Interviewer: Which surface of the target does this binder cover?

Designer: The target is a nucleotidyltransferase from Actinomycetes, and the nanobody covers a largely hydrophobic patch where two helices meet a pair of strands. Nothing here is measured: structures and binding outcomes alike are computed.

Interviewer: The target sequence is: MFQELLSLELPTADFVIAGSGPMLAHGIKPEIGDLDIVARGAAWKKAISLGEPVPAPLGYVEHVLFFSGNVEVLNGWFAYSVDELIEEADVFSGLNFSPLKRVLEWKTQLARKKDRADIEAIHRYLRTRT

The starting nanobody is: DVQLVESGGGLVQPGGSLRLSCAASGRTLSYYSTGWFRQAPGKAREFVVAIDFIGLTKDAVSLEGRFTISRDNAKNTVYLQINSLRPEDTAVYYCASRPGSLVVGEYSPSNYDYWGQGTLVTVSS

Numbering runs sequentially along each chain, not by an antibody scheme. Each candidate is made from the best design so far, the reference, and compared with it.

Take I54->L with V103->A. In CDR2, I54 rests against target F2, S93 and L95, with a backbone hydrogen bond to Q3; V103, in CDR3, has no steady contact. Is this a weaker binder?

Designer: Yes, it is predicted to be far weaker. No reliable bound arrangement emerges. Leucine's different branching may fit the patch poorly, but neither swap is isolated.

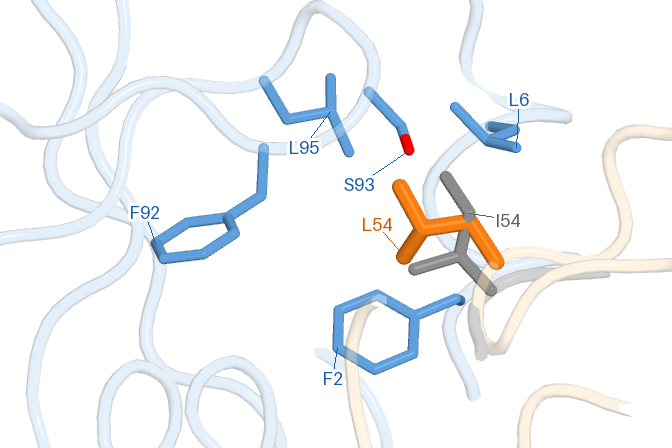
I54->L, with the old side chain gray, the new one orange, and target residues including F2, S93 and L95 blue. Here and below, any dashes link polar atoms that lie close in one sampled model; the discussion ignores those that don't recur across predictions.

Interviewer: How do F53->L and I54->Q alter recognition? Beside I54, the binder's F53 lies against target F2, A25, F92 and F97.

Designer: Predicted recognition worsens sharply, and the binder's placement becomes uncertain. Losing an aromatic ring while making its neighbour polar probably leaves the hydrophobic patch poorly covered.

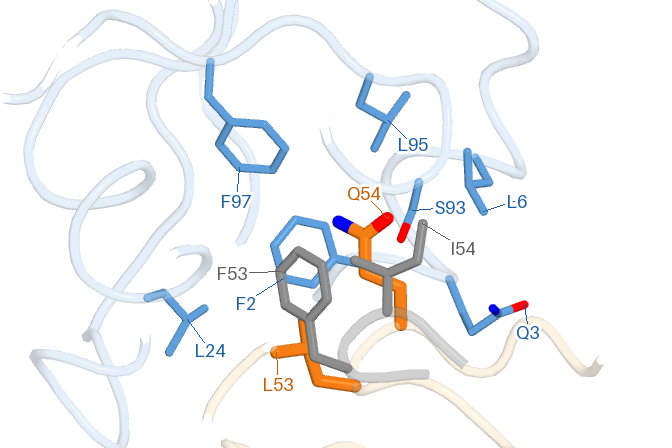
F53->L and I54->Q, overlaid on the reference near target F2, L95 and F97.

Interviewer: How would F53->Y with G55->A change engagement? F53 has those same partners, while G55 in CDR2 just grazes target Q3.

Designer: Modelled engagement weakens greatly, with no dependable contacts to read. Tyrosine's hydroxyl may be costly to bury, although the alanine could contribute.

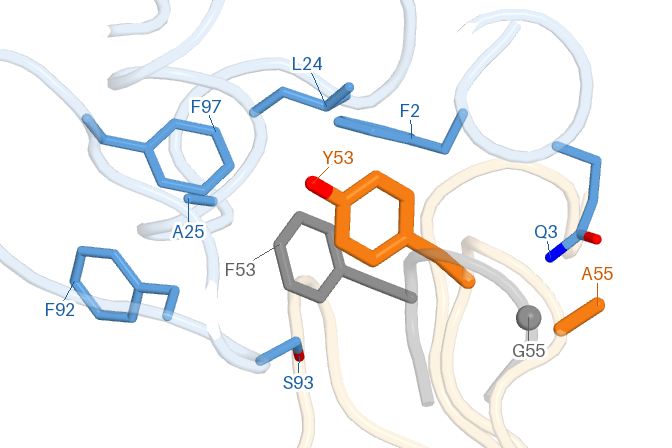
F53->Y and G55->A, overlaid on the reference near target F2, Q3, F92 and F97.

Interviewer: V104 in CDR3 makes no lasting contact with the target. What is the expected effect of V104->N?

Designer: It is expected to enhance binding, and this candidate becomes the reference. N104 has no steady partner either, but binder V103 now leans on target F92. The benefit may be indirect, through the shape of the loop.

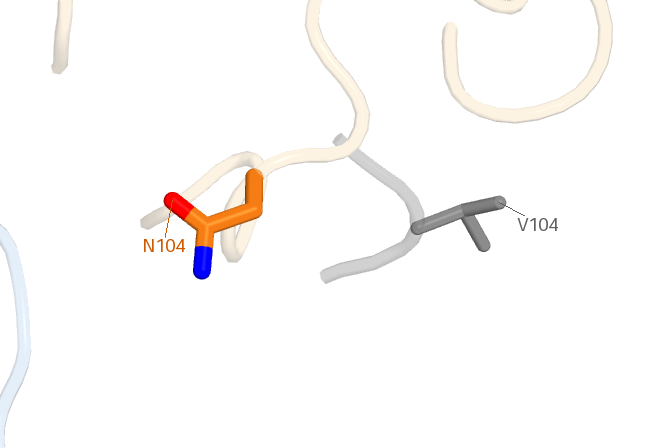
V104->N, with the old binder overlaid on the new and no target residue close enough to draw.

Interviewer: With Y31->I and G100->N, would the binder hold more firmly? Y31 in CDR1 now meets target M1, F2, L24 and E31; G100 in CDR3 brushes target L24, A25 and G27.

Designer: No, far less firmly in the prediction, which finds no convincing complex. Isoleucine may lack the ring's reach, or there may be little room for a side chain at binder position 100.

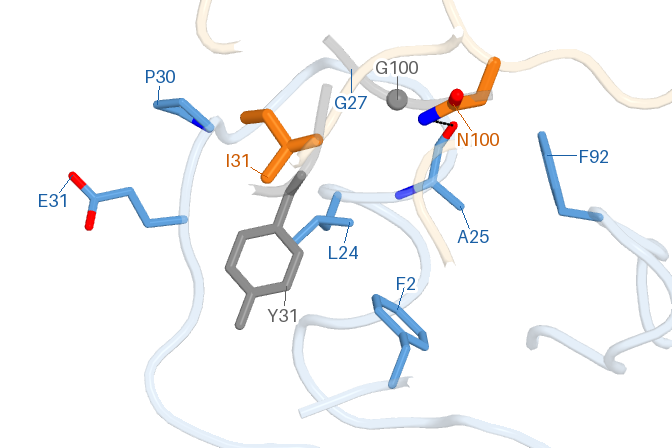
Y31->I and G100->N near target F2, L24, A25, G27 and E31.

Interviewer: Do F53->V and S101->A make a weaker binder? F53 sits among the target's phenylalanines, and S101 in CDR3 touches target F92 and shares a backbone-to-backbone hydrogen bond with A25.

Designer: Yes, predicted binding is much weaker, without a trustworthy placement. Alanine can still make backbone bonds, so I suspect valine is too small to replace the ring, though the pair cannot prove it.

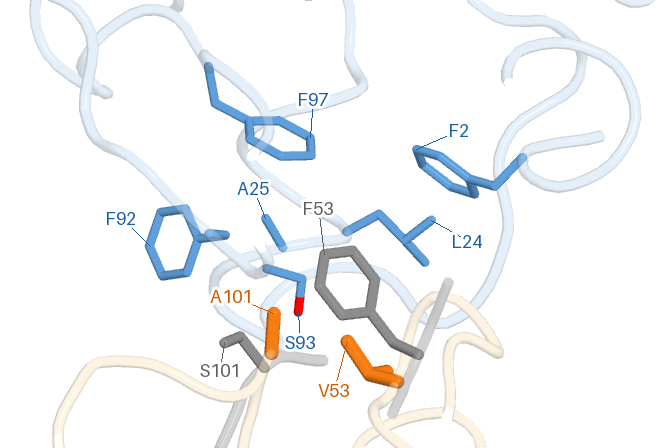
F53->V and S101->A near target F2, A25, F92 and F97.

Interviewer: What happens to recognition with Y31->F and G100->R? Again, Y31 reaches target M1, F2, L24 and E31, and G100 skims the stretch around target A25.

Designer: Computed recognition is far worse, and the interface is unresolved. Phenylalanine keeps the ring, which points to crowding by arginine, but the lost hydroxyl may matter too.

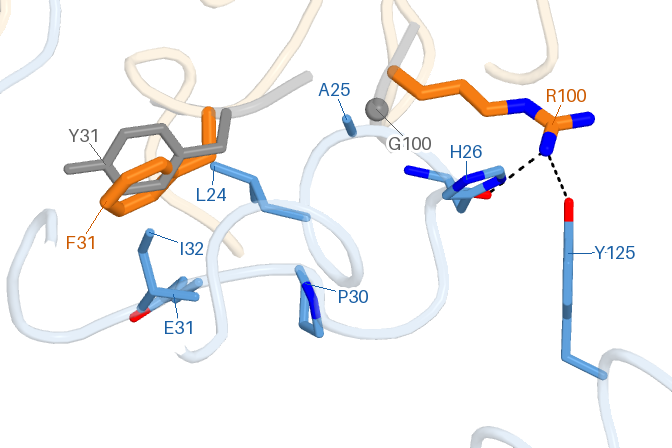
Y31->F and G100->R near target L24, A25, H26, P30 and E31.

Interviewer: How would F53->R with R98->T change engagement? F53 contacts the target's aromatic cluster, while R98 in CDR3 lightly touches target H26 and G27.

Designer: They greatly weaken predicted engagement, leaving no clear way to bind. Burying a charge among phenylalanines is a plausible cause, with the threonine's share unknown.

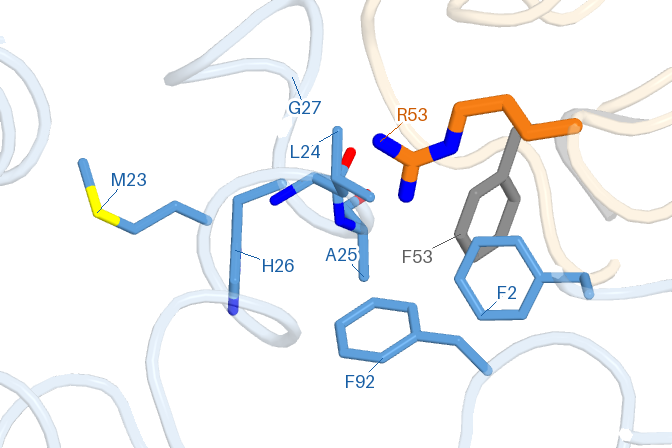
F53->R, overlaid on the reference near target F2, L24, A25 and F92.

Interviewer: What should I expect from Y31->N with L56->R? Y31 covers target M1, F2, L24 and E31, and L56 in CDR2 rests on target S93.

Designer: They are expected to diminish binding. N31 keeps target L24 and hydrogen bonds to the backbone of P30, which binder Y32 now touches. R56 stays against target S93 and bonds to its backbone. These polar gains may not repay the lost aromatic coverage.

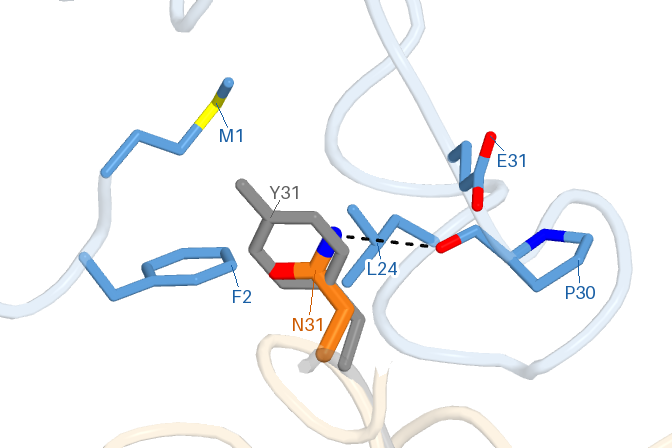
Y31->N near target M1, F2, L24, P30 and E31.

Interviewer: D52 in CDR2 hydrogen bonds to target S93. Would D52->S give a firmer hold?

Designer: No, the modelled hold is less firm. Serine only grazes target S93, probably because it is too short to keep the bond.

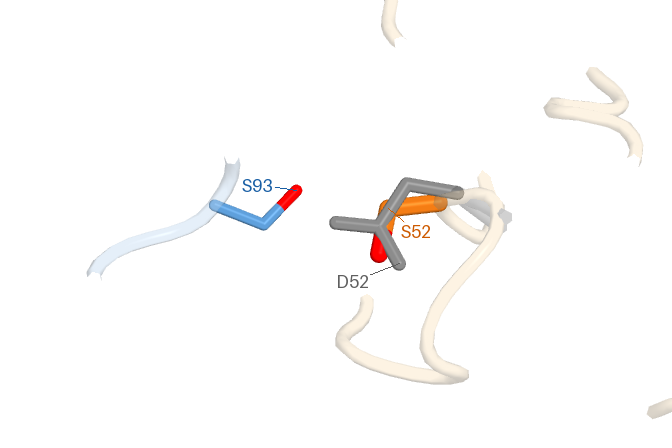
D52->S beside target S93.

Interviewer: Does G55->Q weaken the binder, given that the glycine scarcely reaches target Q3?

Designer: Not weaker, just about equivalent in the prediction, so the reference stays. Glutamine lies against target Q3, but that contact seems to add little.

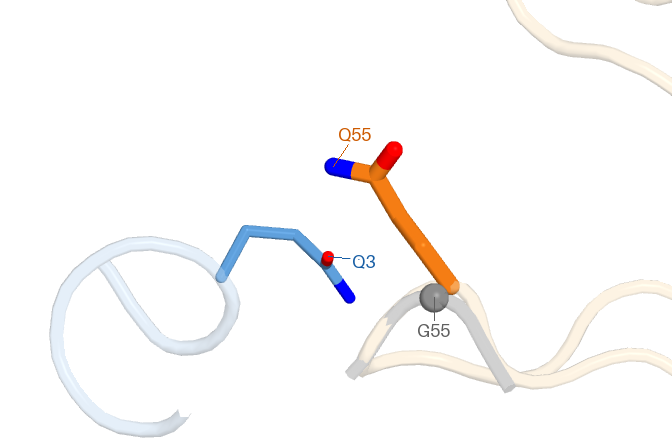
G55->Q beside target Q3.

Interviewer: How do S101->G and V103->Q alter recognition? Both old residues touch target F92, and S101 has the backbone bond to target A25.

Designer: Predicted recognition improves, and both swaps join N104 in the reference. G101 loses contact with target F92 but keeps the A25 bond, which needs no side chain. Q103 still lies on target F92 and adds a hydrogen bond to the backbone of V91. Glutamine's reach and polar tip may help, though the credit belongs to the pair.

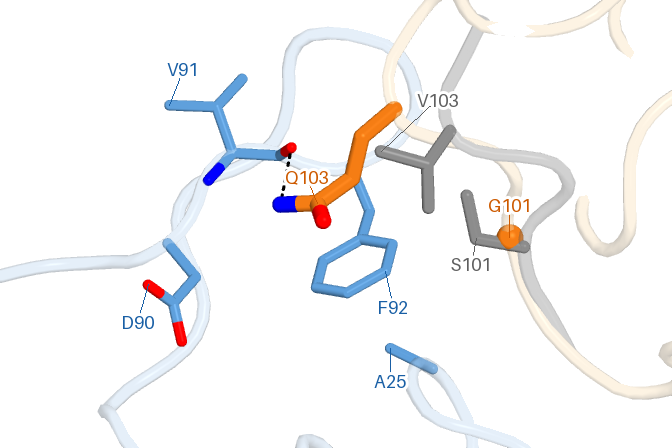
S101->G and V103->Q near target A25, D90, V91 and F92.

Interviewer: How would G55->A with L102->I change engagement? G55 brushes target Q3, and L102 in CDR3 has no consistent partner.

Designer: They strengthen computed engagement, and both carry forward. A55 still only brushes target Q3, and I102 grazes target F92. Meanwhile, F53 loses its contact with target F2, and Q103 its bond to target V91. The contacts don't explain the gain.

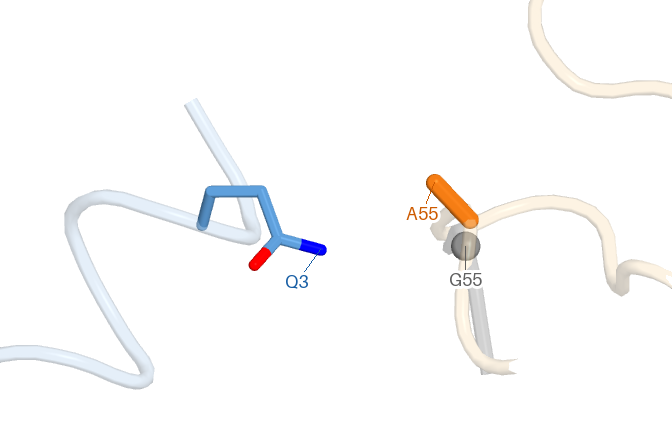
G55->A beside target Q3.

Interviewer: What is the expected effect of D52->N, where the aspartate still bonds to target S93?

Designer: It is expected to diminish binding. Asparagine keeps the bond, while Y31 regains target E31 and F53 regains target F2, so the contacts don't account for the loss. Since serine also fares worse, aspartate's charge may matter.

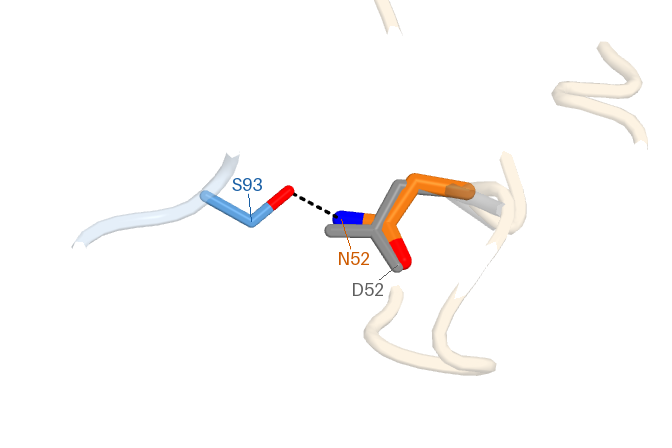
D52->N beside target S93.

Interviewer: Would the binder hold more firmly with I54->T and G101->E? I54 meets target F2 and S93 and has its backbone bond to Q3; G101 bonds to target A25.

Designer: No, the predicted hold is far looser, with no credible bound structure. Threonine offers less hydrophobic surface, and glutamate may force bulk and charge against target F92. Either could be responsible.

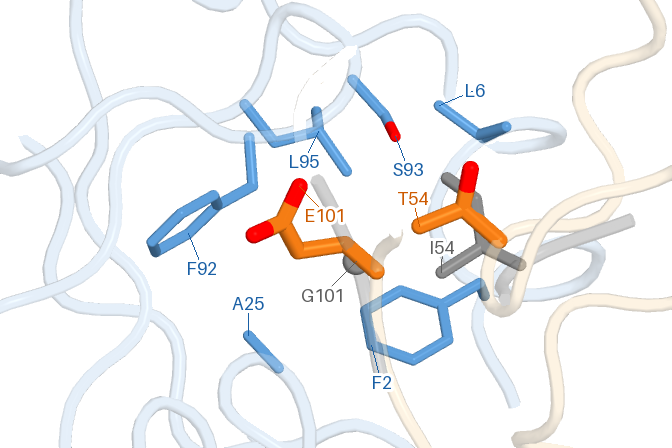
I54->T and G101->E near target F2, A25, F92 and S93.

Interviewer: Which candidate is best overall?

Designer: The one carrying G55->A, S101->G, L102->I, V103->Q and V104->N. It is predicted to bind far better than the start, and its interface is modelled with confidence. Its sequence is: DVQLVESGGGLVQPGGSLRLSCAASGRTLSYYSTGWFRQAPGKAREFVVAIDFIALTKDAVSLEGRFTISRDNAKNTVYLQINSLRPEDTAVYYCASRPGGIQNGEYSPSNYDYWGQGTLVTVSS

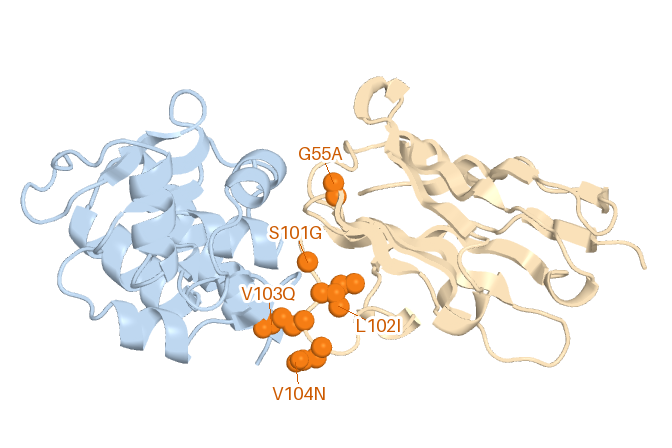
The whole final complex, with the target pale blue, the binder pale orange and side chains that differ from the start as orange spheres.

Interviewer: So what does this target want from a binder?

Designer: The predictions favor a hydrophobic centre: binder F53 against target A25, F92 and F97, binder I54 against target F2 and S93, and binder Y31 against target F2 and L24. Alongside, binder L56 covers target L6, and binder P99 covers target G27.

For hydrogen bonds, they favor aspartate at binder position 52 facing target S93, plus backbone bonds from I54 to target Q3 and from G101 to target A25. The gains come around this centre, with glutamine at 103 lying on target F92 together with glycine at 101, asparagine at 104, and alanine at 55 together with isoleucine at 102.

They disfavor trading binder D52 for serine or asparagine. Every candidate replacing binder Y31, F53, I54 or G100 also fares worse, although always with a second swap present. The safer predicted course is to preserve those shapes, keep charge out of the aromatic cluster, and avoid giving up hydrophobic coverage for extra hydrogen bonds.